Client: The target is the TrmO tRNA methyltransferase from Bacillota, possibly a single domain of it, and the binder is an antibody Fv. Residues are numbered straight along each chain, with H: for heavy and L: for light.
Target: MKLVQIGCVHSPYKEKKDAPRQGKLKDTVSQIEIFDEYLSAMQRLSDLTHIIVLYWGDRADRSITMSPTPFDSEPIGVFASRSPNRPNPIAFCVCEIVAIKNNIIEVKNLDALDSSPVLDIKAYAAAIDAYPEAQRKGRGVHG
Starting binder: VH: EVQLVESGGVLVKPGGSLKLSCAASGFDFDDYAMSWVRQTPEKRLEWVATIIQFIDIEYYTDDVKGRFTVSRDNARNNLFLQMSHLRSEDTGIYYCSRGKNSPYLDFWGRGTTLTVSS VL: DIQMTQSPTSLSVSVGETVTITCRISENKFTRMAWYQQKEGKSPQLLVYAADKLADGVPSRFSGSGSGTQYSLKINSLQSEDFGNYYCQHQMPSSRTFGGGTKVEIK

Predicted starting complex, target first:
């Protein structure tokens, strides 16, 4: 199974310590550059207000399968969390499109570090993708 | 026909300043990321700086941060490299190069020679 | 910065031989490795991009391969016009490092 990099991120977040959790904690603008050979895949991207960005966490520790939690003393499997350290560090981020300038997509809410490889972009469709009622069982905190 | 013509390379004393220019023609300059790459007397290639198309974000190799500034004038199809605090290690041939929607340097100018020596 | 190790530093070969040049990067990351040729007295020219794609006008005797930390440029049946210097380049917005170069010269 072989992934290709379709683009790269230009971001003010240069290091892990600079990046907000989950992207949606900051309202900063980042840019996604799409490589020339994939430019045709951007046709009608301007019809959308929101996209799903899948990018590679190239700084991740890929040997990690368990993560500490912020809410109790027991570790959690990385698949039950949004931990960046995991066997395949494919990061998922829903972004608002601010502008499209030829091969550059300007977005809000992208939490990727500068130079992060972009793997894929999908349309966000609220009727399919949104589950505002979702939560962790047995907790009083909305997630 | 695509052309990239560098100019401004001269002999400069250490600590000095200099501005290199690159005149571009034969293509839509605005569509390209533009880069400076230098070649040392030992024939090593060293990336110096890149300015990204459309958004003008600047990237620099660590060695030149704080000393060099890349800029572009899209109205006149010019790329610039403003250099200060020059060192003997900055000696080399400075190439202007382009990359459309991609980091690859698909066309290179002929270079301009900078010598930093007492 | 990403460290690049390009090998060999030089090759002495005859026309018709097959040549392989290798680049290793210090970190296992996605990269769109590029390869450039520089003939004596000339500027570098792009040969291969995205690790394995030939630039326009490059003869099919050239090929690129690799992923992860190791990439190669292969010249099948080397021609007299292929002598010169070869460089790999790692491609990230913040790190665009070249390999140290390989001089390919006539035996």
């Amino acid at each position: 199974m072989k992934l290709v990099q379709i683009g790269c991120v230009h971001s003010p977040y240069k290091e892990k310590k600079d990046a907000p959790r989950q992207g949606k904690l900051k309202d900063t603008v980042s840019q996604i550059e799409i490589f020339d050979e994939y430019l045709s895949a951007m046709q009608r991207l301007s019809d959308l207000t929101h996209i799903i960005v899948l990018y590679w966490g190239d700084r991740a520790d890929r040997s990690i399968t368990m993560s500490p939690t912020p809410f109790d003393s027991e570790p959690i499997g990385v698949f039950a969390s949004r931990s960046p350290n995991r066997p395949n560090p494919i990061a998922f981020c829903v972004c608002e499109i601010v502008a499209i300038k030829n091969n550059i997509i300007e977005v809000k809410n992208l939490d990727a570090l500068d130079s992060s490889p972009v793997l894929d972009i999908k349309a966000y469709a609220a009727a399919i993708d949104a589950y505002p009622e979702a939560q962790r069982k047995g907790r009083g905190v909305h997630g | 026909e695509v052309q990239l013509v560098e100019s401004g390379g001269v002999l400069v004393k250490p600590g000095g300043s200099l501005k290199l220019s690159c005149a571009a023609s034969g293509f839509d300059f605005d569509d390209y990321a533009m880069s400076w790459v230098r070649q040392t007397p030992e024939k090593r290639l060293e990336w110096v700086a890149t300015i990204i198309q459309f958004i003008d974000i600047e990237y620099y190799t660590d060695d030149v941060k704080g000393r060099f500034t890349v800029s572009r004038d899209n109205a006149r199809n010019n790329l610039f490299l403003q250099m200060s605090h020059l060192r003997s290690e900055d000696t080399g041939i400075y190439y202007c190069s382009r990359g459309k929607n991609s980091p690859y340097l698909d066309f290179w100018g002929r270079g301009t020679t900078l010598t930093v020596s007492s | 910065d990403i460290q690049m190790t390009q090998s060999p530093t030089s090759l002495s070969v005859s026309v018709g031989e097959t040549v392989t040049i290798t680049c290793r990067i210090s970190e296992n990351k996605f990269t769109r490795m590029a390869w450039y040729q520089q003939k004596e007295g000339k500027s570098p020219q792009l040969l291969v991009y995205a690790a394995d794609k030939l630039a326009d006008g490059v003869p099919s005797r050239f090929s690129g391969s690799g992923s992860g930390t190791q990439y190669s440029l292969k010249i099948n049946s080397l021609q007299s016009e292929d002598f010169g210097n070869y460089y790999c380049q790692h491609q990230m917005p913040s790190s665009r490092t070249f390999g140290g170069g390989t001089k390919v010269e006539i035996k």
Where does this antibody sit on the target?

Consultant: On a patch of strands and loops. H:I52 and H:I55 in CDR-H2 pack on target H10, and H:I55 also reaches Q31 and I104. CDR-H3 lies along the acidic stretch from target E33 to E37. On the light chain, CDR-L1 covers a greasy area around target L3, W56, P117 and L119, with L:K29 paired to D58 and L:R32 to E37, while CDR-L3 rests on S115. The structures are models, and every gain, loss or lack of change in binding discussed here is a computed estimate, not a measurement.

Client: The first candidate pairs two replacements, H:F54M in CDR-H2 and H:S102T in CDR-H3. What do the old residues do?

Consultant: H:F54 lays its ring against target N102, while H:S102 only grazes E33 and F35. Together, the two replacements are predicted to weaken binding severely, so the starting design remains the reference. The model finds no placement it can trust, so new contacts can't be read. Losing the flat aromatic ring may contribute, but the pair doesn't show which change matters more.

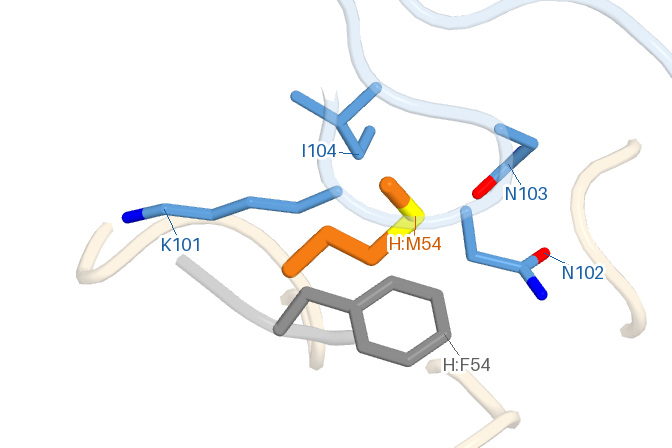
H:F54M laid onto the earlier design's pose, with target K101, N102, N103 and I104; the old side chain is gray, the new one orange and the target's residues blue. Each close-up shows one of several predicted models, with close polar atoms joined by dashes; the text goes by what most predictions agree on, which may be fewer bonds.

Client: Next is L:T31N, in CDR-L1. Is that residue involved?

Consultant: Only marginally: L:T31 makes slight contact with target Q5. Even so, binding is predicted to weaken greatly with asparagine there, and the reference doesn't change. No reliable pose emerges for the candidate, and the old contact is too small to explain so large a loss. The cause stays open.

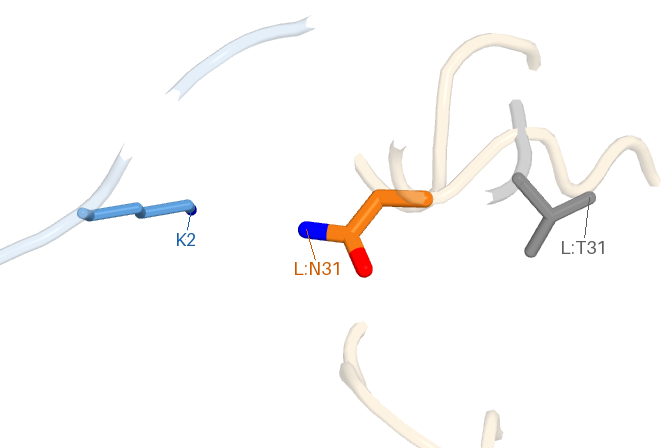
L:T31N laid onto the earlier design's pose, with target K2.

Client: What about H:N101D in CDR-H3? The two side chains are nearly the same size.

Consultant: They are, but only aspartate carries a negative charge. H:N101 packs on target D36 and N103, hydrogen-bonds to N103, and shares a backbone-to-backbone hydrogen bond with D36. The replacement is predicted to weaken binding by a wide margin, and it is not carried forward. The model gives no dependable position for the new residue. A likely reason is repulsion, since the added charge would sit beside D36 in an already acidic stretch.

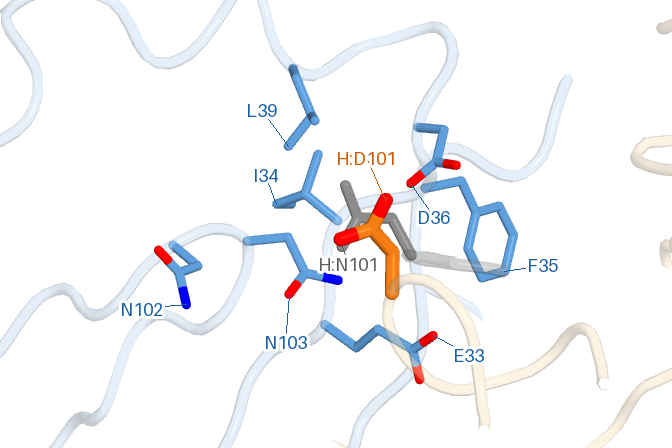
H:N101D with target E33, I34, F35, D36, L39, N102 and N103.

Client: The same position comes up again, with no charge this time: H:N101L, together with L:Y49I in the light-chain framework.

Consultant: H:N101 has the contacts just described, and L:Y49 has no steady contact with the target. This candidate, too, is predicted to bind far more weakly than the reference, which stays in place. Again the pose is too uncertain to interpret. Leucine can't make the side-chain hydrogen bond that asparagine offers N103, which may be part of the problem, though L:Y49I came along and its share is unknown.

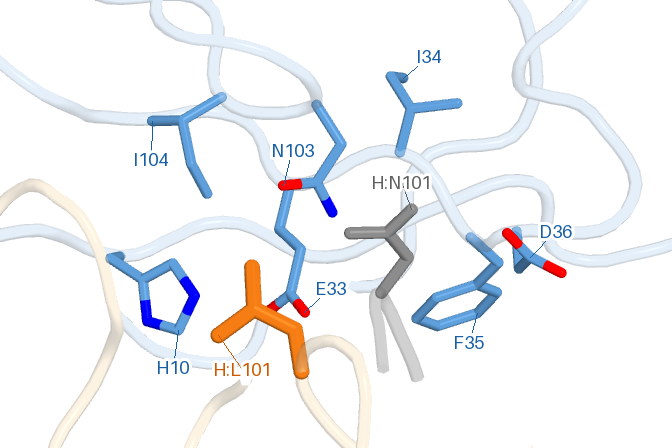
H:N101L laid onto the earlier design's pose, with target H10, E33, I34, F35, D36, N103 and I104.

Client: Back to CDR-H2, with H:Y59N. What does the tyrosine contribute?

Consultant: Both kinds of contact: it packs on target H10 and D114 and hydrogen-bonds to both. Replacing it with asparagine is predicted to weaken binding drastically, so the reference keeps its tyrosine. No confident arrangement is available for H:N59. Asparagine is polar but small and has no ring, so it probably can't cover the same surface.

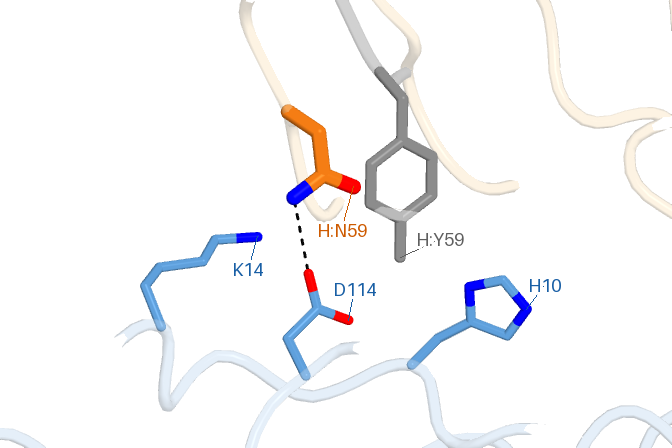
H:Y59N with target H10, K14 and D114.

Client: Then H:Y104R, in CDR-H3. Does the tyrosine there touch anything?

Consultant: Nothing steadily. With arginine in its place, the design is predicted to strengthen binding clearly, and it becomes the new reference. H:R104 forms a salt bridge with target D36. Opposite charges meeting where the old residue did little is the probable reason.

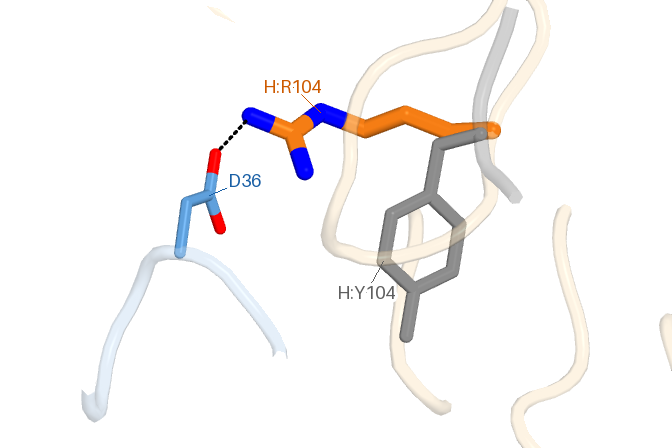
H:Y104R with target D36.

Client: On that new reference, the next candidate combines H:Y59N with L:P93K in CDR-L3.

Consultant: H:Y59 still packs on and hydrogen-bonds to target H10 and D114, and L:P93 packs on C8, H10 and S115. The combination is predicted to weaken binding heavily, and the reference with H:R104 stands. This time the contacts can be read. H:N59 hydrogen-bonds to K14 and D114, but the whole pose shifts: H:Q53 loses its hydrogen bond to E33, and H:I55 no longer packs on H10. L:K93 packs on target R59, placing two positive charges close together, which may be unfavorable. Since H:Y59N also did badly alone in the earlier background, the harm from L:P93K can't be separated out.

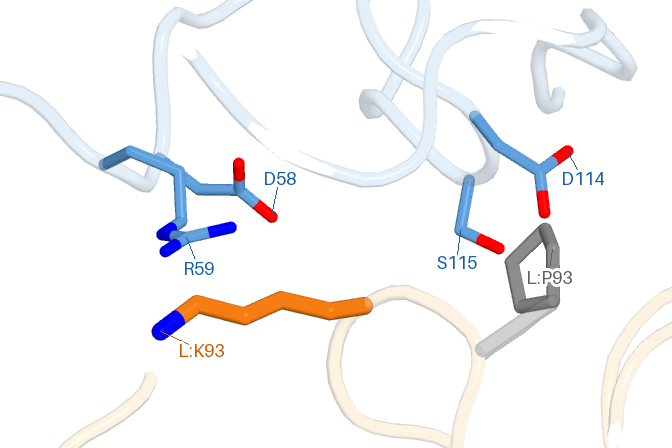
L:P93K with target D58, R59, D114 and S115, the old binder laid onto the new pose.

Client: H:S102Q is next. Has that serine's role changed since the start?

Consultant: It has. In the current reference, H:S102 hydrogen-bonds to target E37. Glutamine can hydrogen-bond as well, yet this replacement is predicted to cost a great deal of binding, and serine stays. The model can't place the variant with confidence. Glutamine is much longer, so lack of room is a plausible explanation, but not one the contacts can confirm.

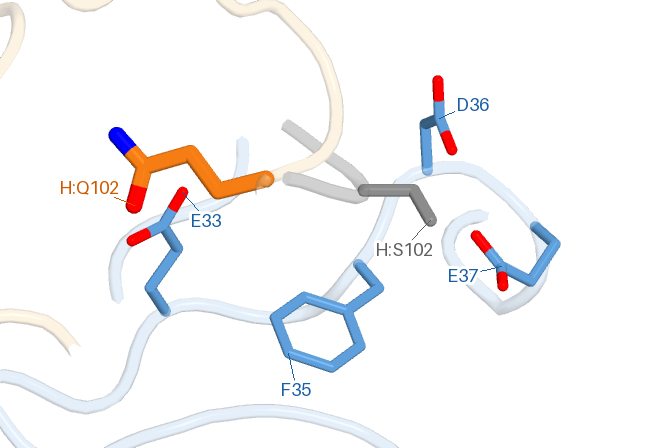
H:S102Q laid onto the earlier design's pose, with target E33, F35, D36 and E37.

Client: Now H:Y59Q, a longer amide than the asparagine tried before.

Consultant: The tyrosine's contacts with target H10 and D114 are as before. The longer amide is also predicted to weaken binding very substantially, leaving the reference as it was. There is no trustworthy pose to examine. Like asparagine, glutamine keeps some polarity but lacks the ring, which fits the idea that polarity alone isn't enough here.

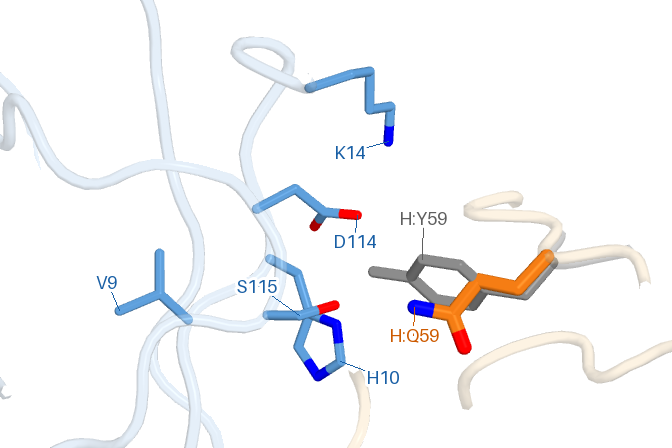
H:Y59Q with target V9, H10, K14, D114 and S115.

Client: H:Q53Y goes the other way, putting an aromatic residue in place of an amide in CDR-H2.

Consultant: In the reference, H:Q53 hydrogen-bonds to target E33. Tyrosine there is predicted to weaken binding strongly, so glutamine is retained. The new side chain has no settled position in the model. Tyrosine is bulkier and more rigid than glutamine, and it may not fit the space beside E33.

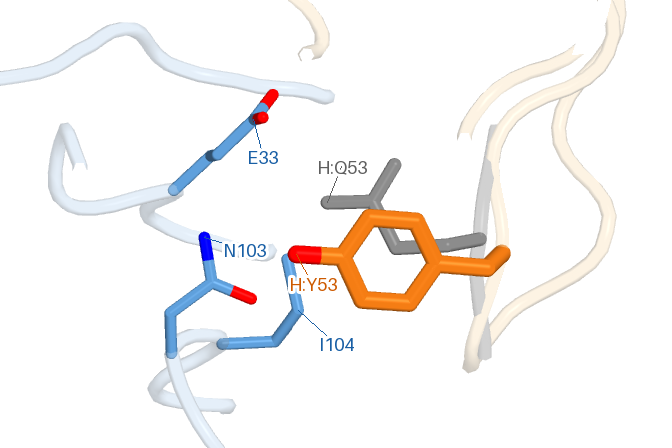
H:Q53Y laid onto the earlier design's pose, with target E33, N103 and I104.

Client: For the light chain's greasy contact, the candidate is L:F30L in CDR-L1.

Consultant: L:F30 packs on target L3, W56, P117 and L119. Leucine keeps the position hydrophobic, but the replacement is predicted to weaken binding, a clear loss though not among the severest. The reference holds. L:L30 packs only on W56, and the smaller side chain, without a ring, probably covers too little of the patch.

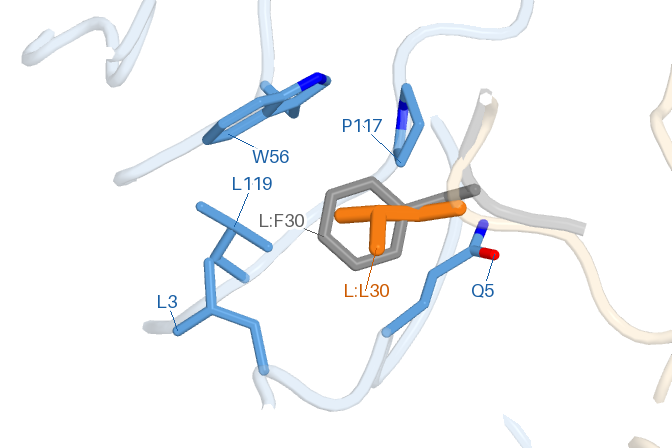
L:F30L with target L3, Q5, W56, P117 and L119.

Client: H:Y59 returns once more, now as H:Y59H. Histidine at least has a ring.

Consultant: It does, though a smaller one without tyrosine's hydroxyl. The residue it replaces packs on and hydrogen-bonds to target H10 and D114. Histidine is nonetheless predicted to weaken binding profoundly, and the reference is unchanged. H:H59 makes only faint contact with H10, K14 and D114, while L:F30 gains packing on Q5 elsewhere. Histidine's smaller size is a reasonable explanation, so an aromatic ring of any kind doesn't appear to be enough.

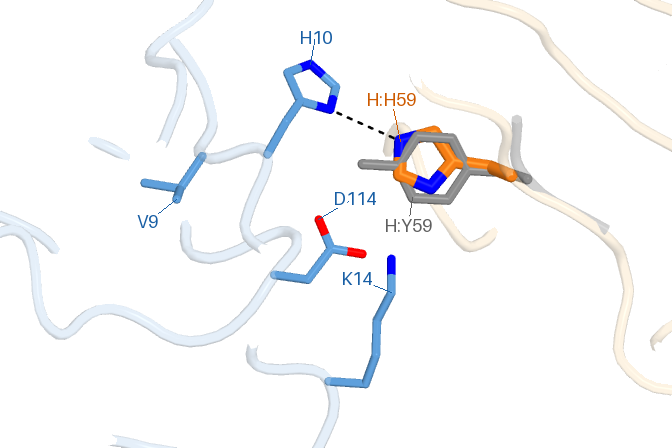
H:Y59H with target V9, H10, K14 and D114.

Client: And H:F54L, revisiting the phenylalanine from the first candidate, this time alone?

Consultant: H:F54 still packs on target N102. Leucine by itself is predicted to weaken binding to a large degree, so phenylalanine stays in the reference. H:L54 turns up against K101 and I104 instead, and L:F30 picks up Q5. Meanwhile, the hydrogen bond from H:Q53 to E33 and the packing of H:I55 on H10 both disappear. The new hydrophobic contacts probably don't make up for those losses.

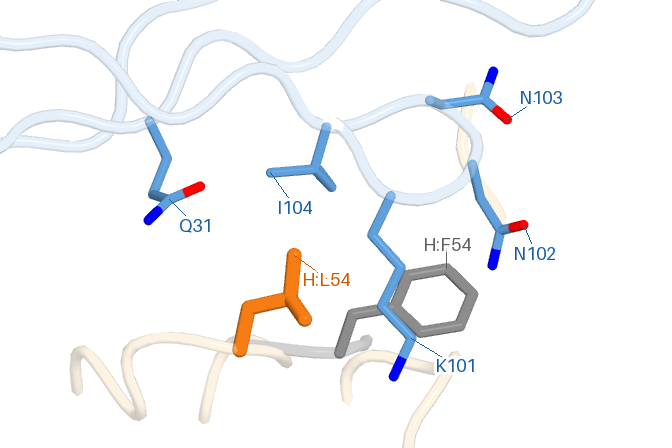
H:F54L with target Q31, K101, N102, N103 and I104.

Client: In CDR-L3, the next replacement is L:M92K.

Consultant: L:M92 packs on target S115. Lysine in its place is predicted to strengthen binding clearly, and the reference now carries it alongside H:R104. L:K92 still packs on S115 and adds a salt bridge with D58, and L:F30 also gains packing on Q5. The new pairing of opposite charges is the likeliest source of the gain.

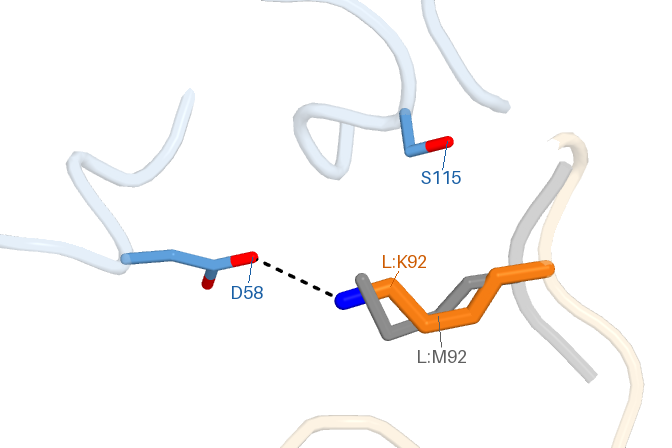
L:M92K with target D58 and S115.

Client: The last candidate joins H:E58K in CDR-H2 with L:S94N in CDR-L3.

Consultant: H:E58 has no steady contact with the target, while L:S94 hydrogen-bonds to S115 through both its backbone and its side chain. Together they are predicted to strengthen binding by a clear step, so both enter the reference. H:K58 still touches nothing steadily. L:N94 keeps both hydrogen bonds and adds packing on S115, and nearby H:I57 now packs on H10. The larger asparagine may help through that extra packing, but the two replacements aren't tested apart, so neither can claim the gain.

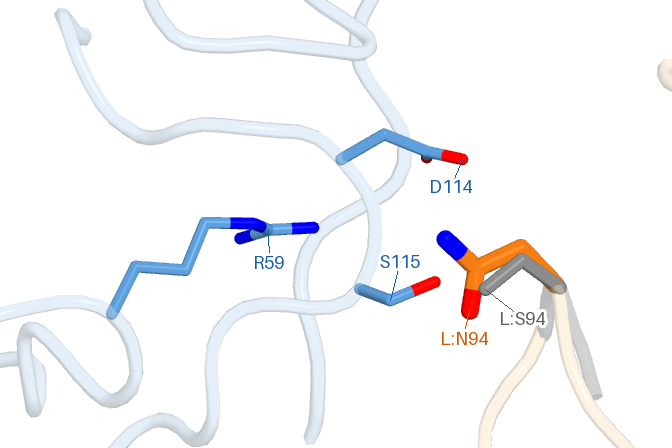
L:S94N with target R59, D114 and S115.

Client: Which design comes out on top, then?

Consultant: The current reference, which carries H:E58K, H:Y104R, L:M92K and L:S94N. It is predicted to bind far more strongly than the starting design, and its modelled interface is confident, though whether it binds in reality is unknown.
Final binder: VH: EVQLVESGGVLVKPGGSLKLSCAASGFDFDDYAMSWVRQTPEKRLEWVATIIQFIDIKYYTDDVKGRFTVSRDNARNNLFLQMSHLRSEDTGIYYCSRGKNSPRLDFWGRGTTLTVSS VL: DIQMTQSPTSLSVSVGETVTITCRISENKFTRMAWYQQKEGKSPQLLVYAADKLADGVPSRFSGSGSGTQYSLKINSLQSEDFGNYYCQHQKPNSRTFGGGTKVEIK

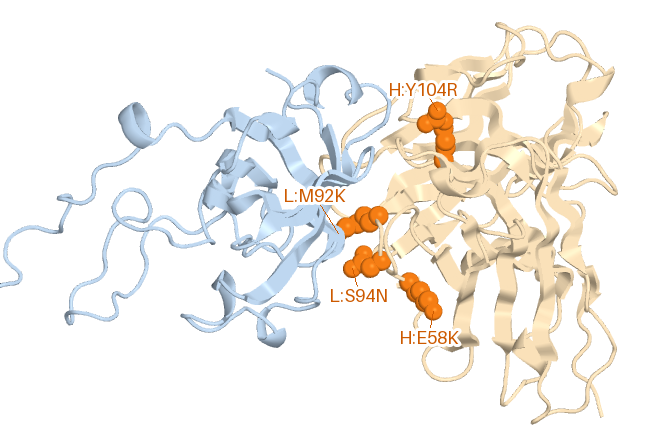
The whole final complex, with the target pale blue, the binder pale orange and the side chains that differ from the start shown as orange spheres.

Client: What does this target want from a binder?

Consultant: The predictions favor positive charge where the target is acidic. H:R104 opposite D36 and L:K92 opposite D58 both accompany gains, and L:R32 keeps its salt bridge with E37 throughout the final interface. Negative charge at H:101, beside D36, is best avoided.

They also favor keeping the CDR-H2 side chains that already fit. H:59 calls for tyrosine, which combines a large ring with hydrogen bonding; asparagine, glutamine and histidine all fall well short. H:54 favors phenylalanine over leucine, and methionine fares no better, though it was tried only alongside another change. H:53 suits glutamine, not tyrosine.

In CDR-H3, H:101 favors asparagine over aspartate and, less certainly, over leucine, which came with a second replacement. H:102 favors a small serine over glutamine; threonine there is unresolved because it was paired with H:F54M.

On the light chain, L:30 wants a broad aromatic side chain for the greasy patch, and L:94 wants a small polar one at S115, with asparagine promising but unproven on its own. L:31 is best left as threonine, although the contacts don't say why. Lysine at L:93, near target R59, is a doubtful choice, seen only in a losing pair. The broader lesson is to add charge where a residue does little and an opposite charge is within reach, and to be wary of disturbing side chains that already pack and hydrogen-bond well.